The target is a phage tail assembly protein: MANEVSGAAGATSTSRVFELERPFEYRGARYHSLTAREPKVRDLREFLKNVDRDSIAAMEKVLSNLTEVDEKIIAEMSIPDFAVMKKWFEGFLKPMISDSED

The starting antibody Fv, with VH and VL each numbered sequentially, is: VH: EVQLVQSGAEVKKPGSSVKVSCKASHGIFSFLIISWVRQAPGQGLEWMGVIVKLKDTTNYAQKFQGRVTITADESTSTAYMELSSLRSEDTAVYYCARNRFPSTDGGINYWGQGTLVTVSS VL: NFMLTQPHSVSESPGKTVTISCTRSSGSIGRKYVQWYQQRPGSAPTTVIYEDNKRSSGVPDRFSGSIDSSSNSASLTISGLKTEDEADYYCQSAGRKPHELVFGGGTKLTVL

Folding the sequences together gives this model.
Amino acid sequence: MANEVSGAAGATSTSRVFELERPFEYRGARYHSLTAREPKVRDLREFLKNVDRDSIAAMEKVLSNLTEVDEKIIAEMSIPDFAVMKKWFEGFLKPMISDSED
Amino acid sequence: EVQLVQSGAEVKKPGSSVKVSCKASHGIFSFLIISWVRQAPGQGLEWMGVIVKLKDTTNYAQKFQGRVTITADESTSTAYMELSSLRSEDTAVYYCARNRFPSTDGGINYWGQGTLVTVSS
Amino acid sequence: NFMLTQPHSVSESPGKTVTISCTRSSGSIGRKYVQWYQQRPGSAPTTVIYEDNKRSSGVPDRFSGSIDSSSNSASLTISGLKTEDEADYYCQSAGRKPHELVFGGGTKLTVL
């Protein structure tokens, strides 16, 4: 469904298509790719609320929101495919690491 | 529910080195920020340094610069602190501690149990 | 470099209120968050207050943290003192170097 849905994730010039190395099926829908919009500050802040408690769950939630695909569907991704999206998202977190005063 | 489990107590001679391990039991390794803090008998807490895994950076307190090395092994989810050229003044309990992500301004949210290192001749 | 100065010891009776101060020697206390750690004898520290005034999970609401810009200090206040509150308490703020932590000297709380 995600790769056949033209929702918000597929509509912007800053979206990225993730072709899945291991396509999967969930409740009759087949997933070959996921399209994620680029995170905004609010996406990163929402992620950070839960990352210390359960970083895997926080990652599933943010990827769900960015792709507009249910968390339960994100949870069915192969580990290698999940790792690709995780690494892409991590790139947006690096600038948020702050460390000093004047 | 993050747990930090440290290696056991050690007795060392002056001039030798010690390497203390700290296994993190939960979460995505890239988001680990691990500080090392020591406490000499009857004394306060003293920050030694930090590893910020997402940026692959380390920073050390000036007092320990040149003697301390902090590393991490992703395959075992374990951080290490090695202190060289040990002196009797290095006798202390050594703690690993997880900082709140994404910065150390949020302080420490999880502490290891501590590792006693005794330096004596 | 700045220092965080705490009284060496404080004492108070069960049921009363105690305040432990943490004064920053240079630069504003308000520019970085202050944490408070509790350490019972023989145990690792635990975090009781983070980000100035937030309680860690499981910490009773009789523990509170505050910042006073006029005295350039943070305070940990414990009301309704119990004998189990007897511990060493440390304040901590971020230092000037990247990812540096600066601890106060610690305060021994005795509940008499």
């Amino acid at each position: 469904m995600a790769n056949e849905v033209s929702g918000a994730a597929g509509a912007t010039s800053t979206s990225r298509v993730f072709e899945l190395e291991r396509p999967f099926e969930y409740r009759g829908a087949r997933y070959h790719s996921l399209t994620a919009r680029e995170p905004k500050v609010r996406d990163l802040r929402e992620f950070l609320k839960n990352v210390d408690r359960d970083s895997i769950a926080a990652m599933e939630k943010v990827l769900s929101n960015l792709t507009e695909v249910d968390e339960k569907i994100i949870a069915e991704m192969s580990i290698p495919d999940f790792a690709v999206m995780k690494k892409w998202f991590e790139g947006f977190l690096k600038p948020m690491i702050s460390d000093s005063e004047d | 529910e993050v747990q930090l489990v440290q290696s056991g107590a050690e007795v060392k001679k002056p001039g030798s080195s010690v390497k203390v391990s700290c296994k993190a039991s939960h979460g995505i390794f890239s988001f680990l920020i691990i500080s090392w803090v020591r406490q000499a008998p009857g004394q306060g807490l003293e920050w030694m340094g930090v590893i910020v895994k997402l940026k692959d950076t380390t920073n050390y307190a000036q007092k320990f610069q040149g003697r301390v090395t902090i590393t991490a092994d992703e395959s075992t989810s374990t951080a290490y602190m090695e202190l060289s050229s040990l002196r009797s003044e290095d006798t202390a309990v050594y703690y690993c501690a997880r900082n709140r992500f994404p910065s150390t301004d949020g302080g420490i949210n999880y502490w290891g149990q501590g590792t006693l290192v005794t330096v004596s001749s | 470099n700045f220092m965080l100065t705490q009284p060496h010891s404080v004492s108070e009776s069960p049921g009363k209120t105690v305040t432990i101060s943490c004064t920053r020697s240079s630069g504003s206390i308000g520019r970085k968050y202050v944490q408070w750690y509790q350490q019972r004898p023989g145990s690792a520290p635990t975090t009781v207050i983070y980000e100035d005034n937030k309680r860690s999970s499981g910490v009773p609401d009789r523990f509170s943290g505050s910042i006073d810009s006029s005295s350039n200090s943070a305070s940990l206040t414990i009301s309704g003192l119990k004998t189990e509150d007897e511990a060493d308490y440390y304040c901590q703020s971020a230092g000037r170097k990247p990812h540096e932590l600066v601890f106060g000297g610690g305060t021994k709380l005795t509940v008499l």

All structures and binding effects described here come from computation rather than experiment.

## VH T104R

VH T104, in CDR-H3, only grazes target S98. What does a long, positively charged arginine do here?

Computed binding goes up, and this design becomes the current lead. R104 rests against target S98 and hydrogen-bonds to it, adding a hydrogen bond to the S100 backbone and a salt bridge with D102. Its reach and polarity probably suit this acidic loop.

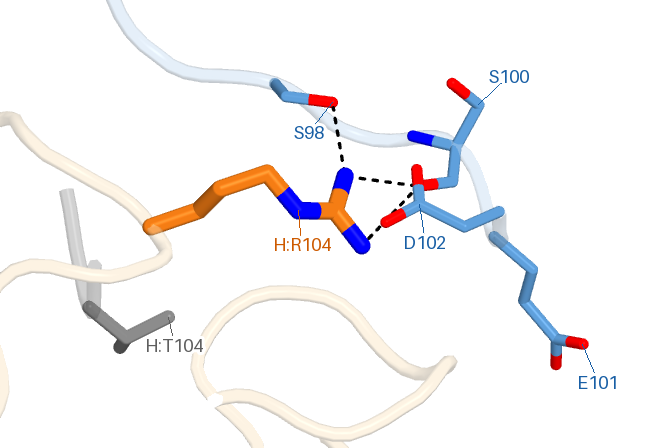
VH T104R beside target S98, S100, E101 and D102, with the old side chain gray, the new one orange and target residues blue. Each close-up shows one of several predicted models, with close polar atoms joined by dashes; only those that persist from model to model count as bonds in the text.

## VH S30R

In CDR-H1, VH S30 hydrogen-bonds to target E90. How does arginine compare as a partner for that glutamate?

The design is a far poorer predicted binder, with no reliable bound structure. Although the charges are complementary, there may be room only for a small residue beside this helix.

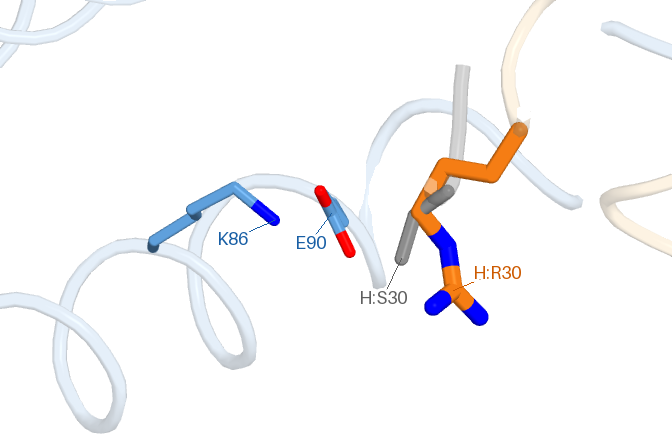
VH S30R with target K86 and E90.

## VH R104Y

What if tyrosine replaces VH R104, which engages target S98, S100 and D102?

The predicted effect is strongly negative, and the complex cannot be modelled with confidence. A rigid, neutral ring may be a poor match for this polar loop.

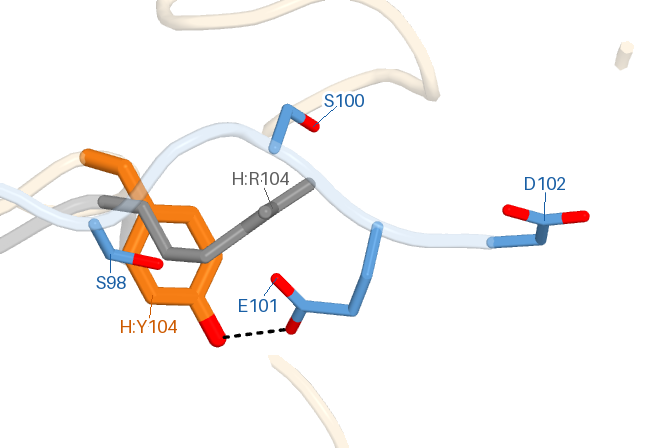
VH R104Y near target S98, S100, E101 and D102.

## VH R104N

Can the smaller asparagine stand in for VH R104 against target S98, S100 and D102?

Computed binding is essentially unchanged, and the current lead keeps arginine. N104 retains only the hydrogen bond to target S98. This suggests that a well-placed polar group can serve here without a salt bridge.

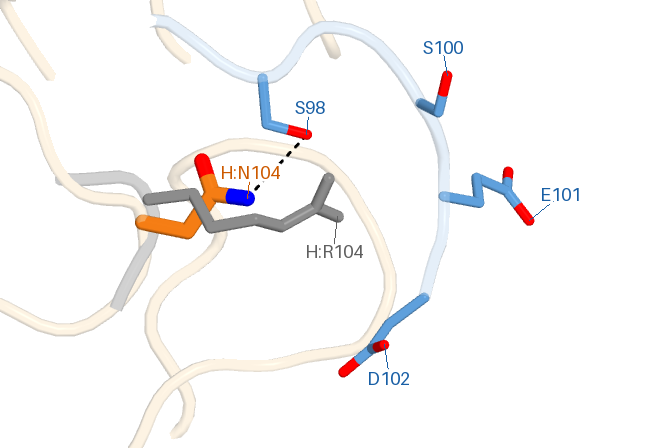
VH R104N alongside target S98, S100, E101 and D102.

## VH G27D

VH G27, in CDR-H1, makes only faint contact with target S55 and I56. What follows from giving it an acidic side chain?

The substitution is expected to reduce affinity, even though D27 forms a hydrogen bond to target S55. The contacts do not explain the drop, but losing glycine's backbone freedom could cost more than the bond returns.

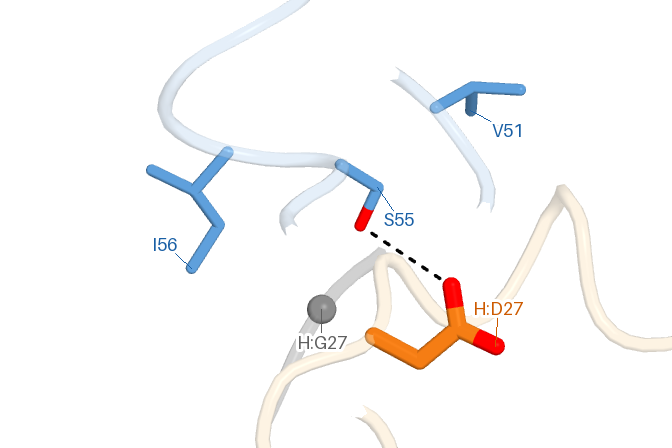
VH G27D with target V51, S55 and I56.

## VL K32R

VL K32, in CDR-L1, forms a salt bridge with target D102. Does it matter which basic residue supplies the charge?

Arginine gives a better predicted binder and is carried forward. The salt bridge persists, while VH R104 loses its hydrogen bond to target S98. The contacts show no obvious gain, though arginine's broad guanidinium group may meet the carboxylate with better geometry.

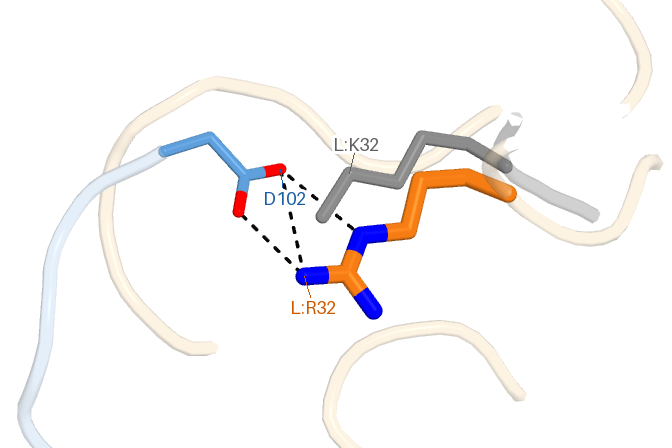
VL K32R and target D102.

## VH L54Y

From CDR-H2, VH L54 nestles against target E90, L93, K94 and I97. How does tyrosine fare on this surface?

Computed binding goes down sharply, and no dependable binding arrangement emerges. Leucine probably fits the nonpolar parts of these side chains in a way that a larger, hydroxyl-tipped ring cannot.

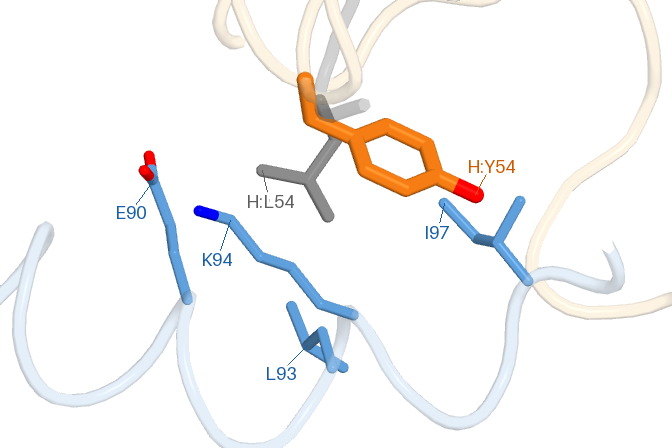
VH L54Y laid onto the earlier design's pose, with target E90, L93, K94 and I97.

## VH G27L

Would a hydrophobic leucine suit the spot where VH G27 skims target S55 and I56?

This design is a much poorer predicted binder. L27 merely brushes target S55, so its bulk adds little packing. With both aspartate and leucine disfavored, the loop may depend on glycine's size or flexibility.

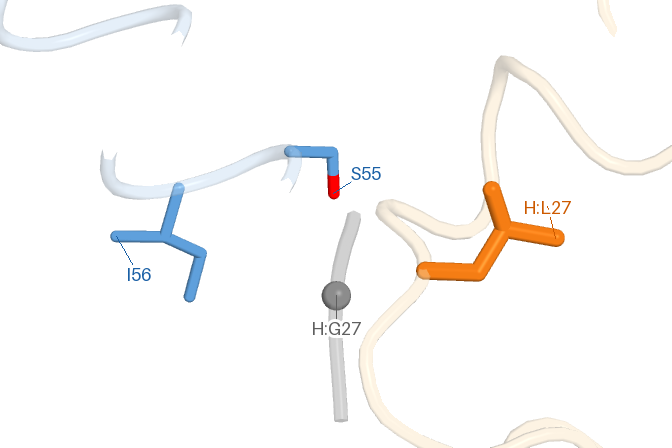
VH G27L next to target S55 and I56.

## VH I28M

VH I28, in CDR-H1, lies against target S55, I56, M59 and K86, and its backbone hydrogen-bonds to S55. Is methionine an equivalent hydrophobic residue here?

It is predicted to destabilize the complex severely. M28 loses the I56 contact and the backbone bond. VH V2 picks up target D52, but VH F31, L54 and F101 lose contact with target M59, E90 and V51, respectively. Isoleucine's branched shape may help seat several loops at once.

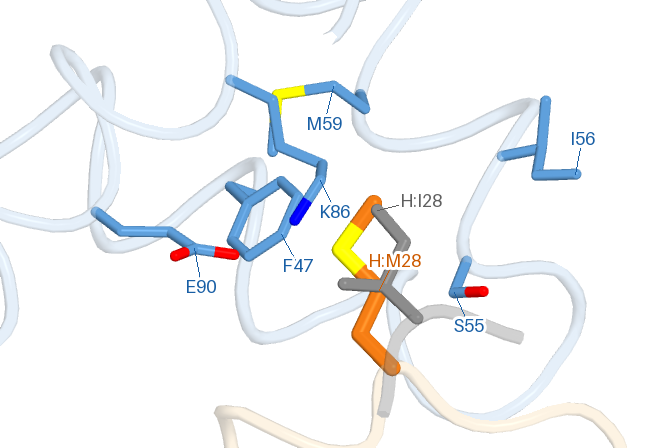
VH I28M among target F47, S55, I56, M59, K86 and E90.

## VH K55G

In the current lead, VH K55 of CDR-H2 lies along target K94 and I97, hydrogen-bonds to the I97 backbone and forms a salt bridge with D99. What happens when glycine removes the side chain?

Computed binding falls steeply. G55 has no lasting contact with the target, while VH V52 parts from target I97 and VH Y110 from target D52. Lysine likely contributes through both its hydrocarbon stem and its charged tip.

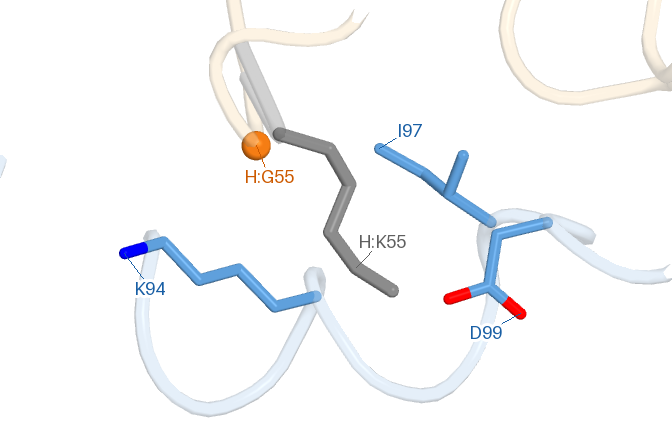
VH K55G with target K94, I97 and D99.

## VL P98D

VL P98, in CDR-L3, sits against target D99 and S100. What does aspartate do in its place?

The substitution is expected to reduce affinity greatly, and the binder's placement becomes uncertain. Repulsion from the acidic target loop is a plausible cause, as is the loss of proline's rigidity.

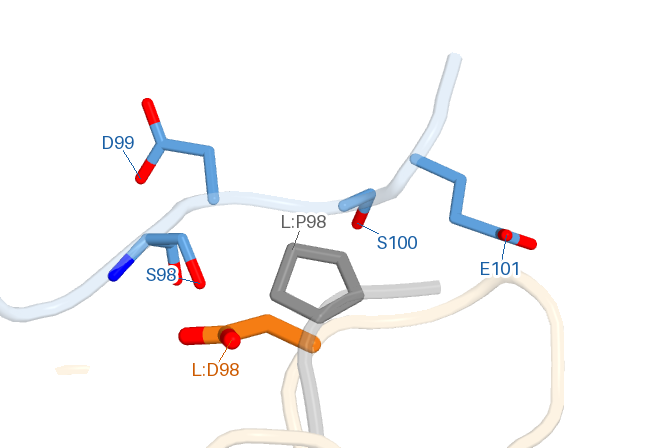
VL P98D beside target S98, D99, S100 and E101.

## VH I28S

How does a small, polar serine compare with VH I28, which touches target S55, I56, M59 and K86?

The predicted effect is negative. S28 only grazes target V51 and S55. New hydrogen bonds join the VH G27 backbone to target S55 and VH S30 to target K86. However, VH F101 and N109 lose theirs to target D52, and F101 also leaves target V51. The new bonds apparently cannot make up for these losses and isoleucine's missing packing.

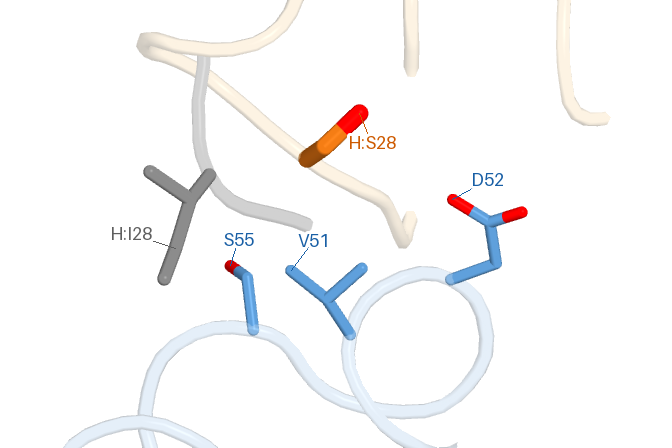
VH I28S with the old binder laid onto the new pose, showing target V51, D52 and S55.

## VH F31L

The ring of VH F31, in CDR-H1, contacts target F47, V51, M59, E90 and L93. What comes of trimming it to leucine?

The substitution is predicted to stabilize the complex and joins the current lead. L31 touches only target F47 and E90, while VH F101 loses contact with target V51 and VH Y110 with target D52. These sparser contacts do not account for the gain, though leucine might fit against the helices with less strain.

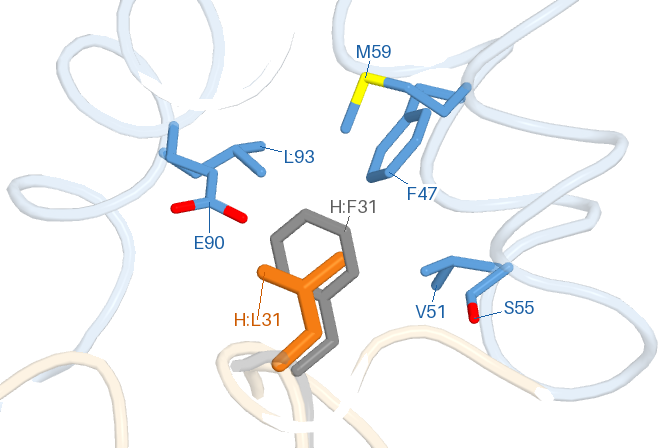
VH F31L among target F47, V51, S55, M59, E90 and L93.

## VH R104Y in a new background

VH R104 now hydrogen-bonds to the target S100 backbone and pairs with D102. Does tyrosine behave differently with VL R32 and VH L31 present?

Computed binding again goes down a long way. Y104 leans on target S98 but makes neither of arginine's polar interactions, supporting the idea that this loop favors polar bonding over aromatic packing.

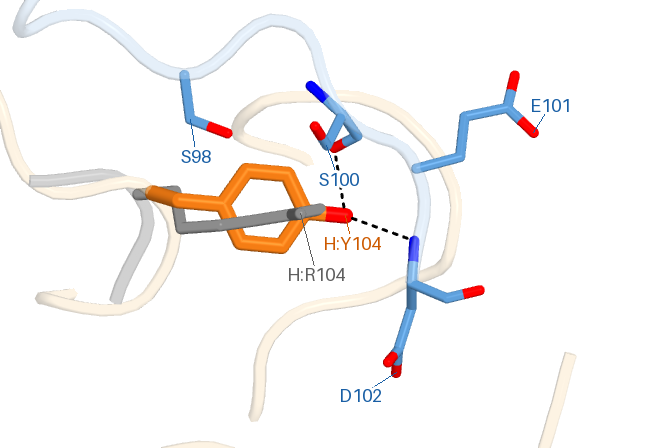
VH R104Y with target S98, S100, E101 and D102.

## VH Y110E

At the end of CDR-H3, VH Y110 now lightly brushes target D52 and R53. What is the effect of glutamate there?

It is expected to enhance affinity and is kept. E110 makes only marginal contact with target D52, and VH N109 loses its hydrogen bond to that residue. No new contact explains the result, although longer-range attraction to target R53 is conceivable.

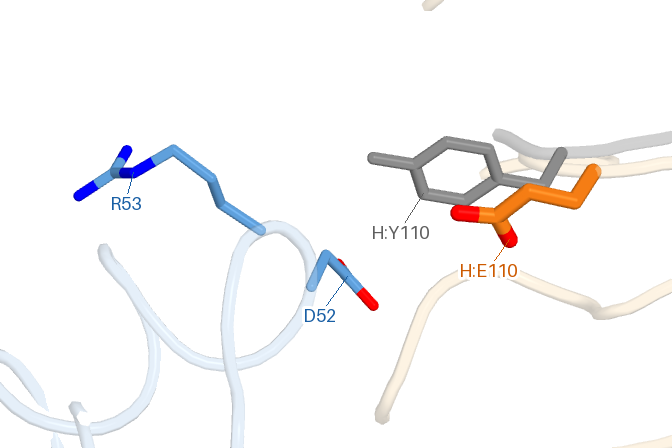
VH Y110E near target D52 and R53.

## VH P102K

VH P102, in CDR-H3, rests on target L48 and M96. Can lysine take over that position?

The design is a poorer predicted binder, so proline stays. K102 finds no stable partner. VH N109 regains its hydrogen bond to target D52, but VH R104 loses its salt bridge with target D102. Backbone hydrogen bonds from VH E1 to target R53 and from VL R96 to target D102 also disappear. A flexible, charged residue probably suits neither this hydrophobic patch nor the loop's shape.

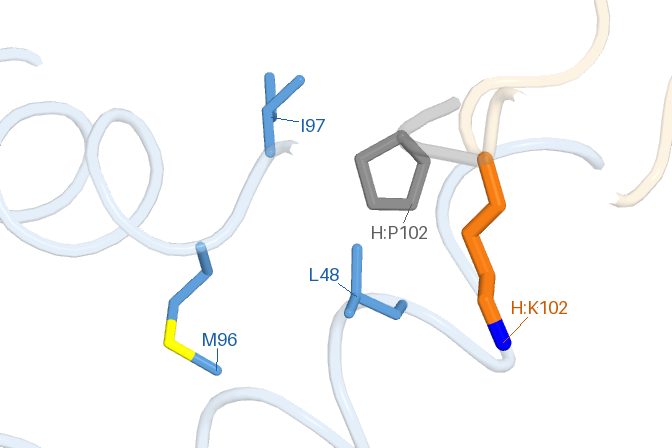
VH P102K beside target L48, M96 and I97.

## What this target wants from a binder

The best design combines VH F31L/T104R/Y110E with VL K32R. It is a far better predicted binder than the start, and its interface is modelled with confidence.

Its sequence is: VH: EVQLVQSGAEVKKPGSSVKVSCKASHGIFSLLIISWVRQAPGQGLEWMGVIVKLKDTTNYAQKFQGRVTITADESTSTAYMELSSLRSEDTAVYYCARNRFPSRDGGINEWGQGTLVTVSS VL: NFMLTQPHSVSESPGKTVTISCTRSSGSIGRRYVQWYQQRPGSAPTTVIYEDNKRSSGVPDRFSGSIDSSSNSASLTISGLKTEDEADYYCQSAGRKPHELVFGGGTKLTVL

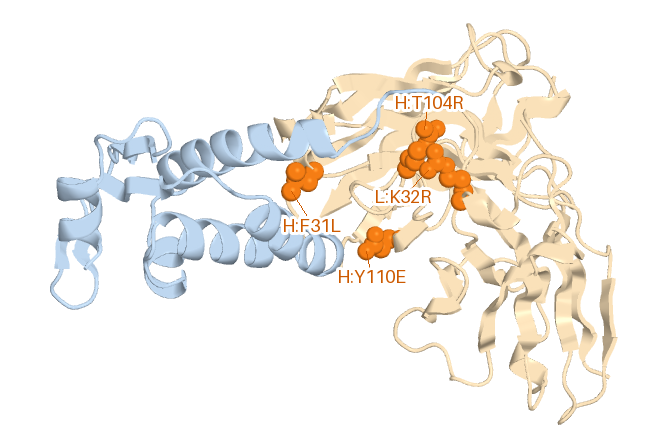
The whole final complex, with the target pale blue, the binder pale orange and side chains that differ from the start as orange spheres.

Against the target's helices, the predictions favor hydrophobic residues of particular shapes: branched VH I28 at target I56 and M59, VH L31 at F47, VH L54 at L93 and neighboring I97, and VH P102 at L48 and M96. Small residues are preferred alongside them, with glycine at VH 27 and serine at VH 30 bonding to target E90. VH R98 and F101 also hold target D52 in the model, though neither is varied here.

Along the target's acidic tail, the predictions favor basic or hydrogen-bonding side chains. VH K55 pairs with target D99, and VL R32 and VH R104 pair with target D102, although asparagine does about as well at VH 104 in the background tested. Proline is preferred to aspartate at VL 98, while glutamate is preferred to tyrosine at VH 110, on the edge of the interface near target R53.

The predictions argue against tyrosine at VH 54 or 104, added bulk at VH 27 or 30, methionine or serine at VH 28, lysine at VH 102, and removing the VH K55 side chain. Throughout, fit appears to matter more than how much of the target a residue touches.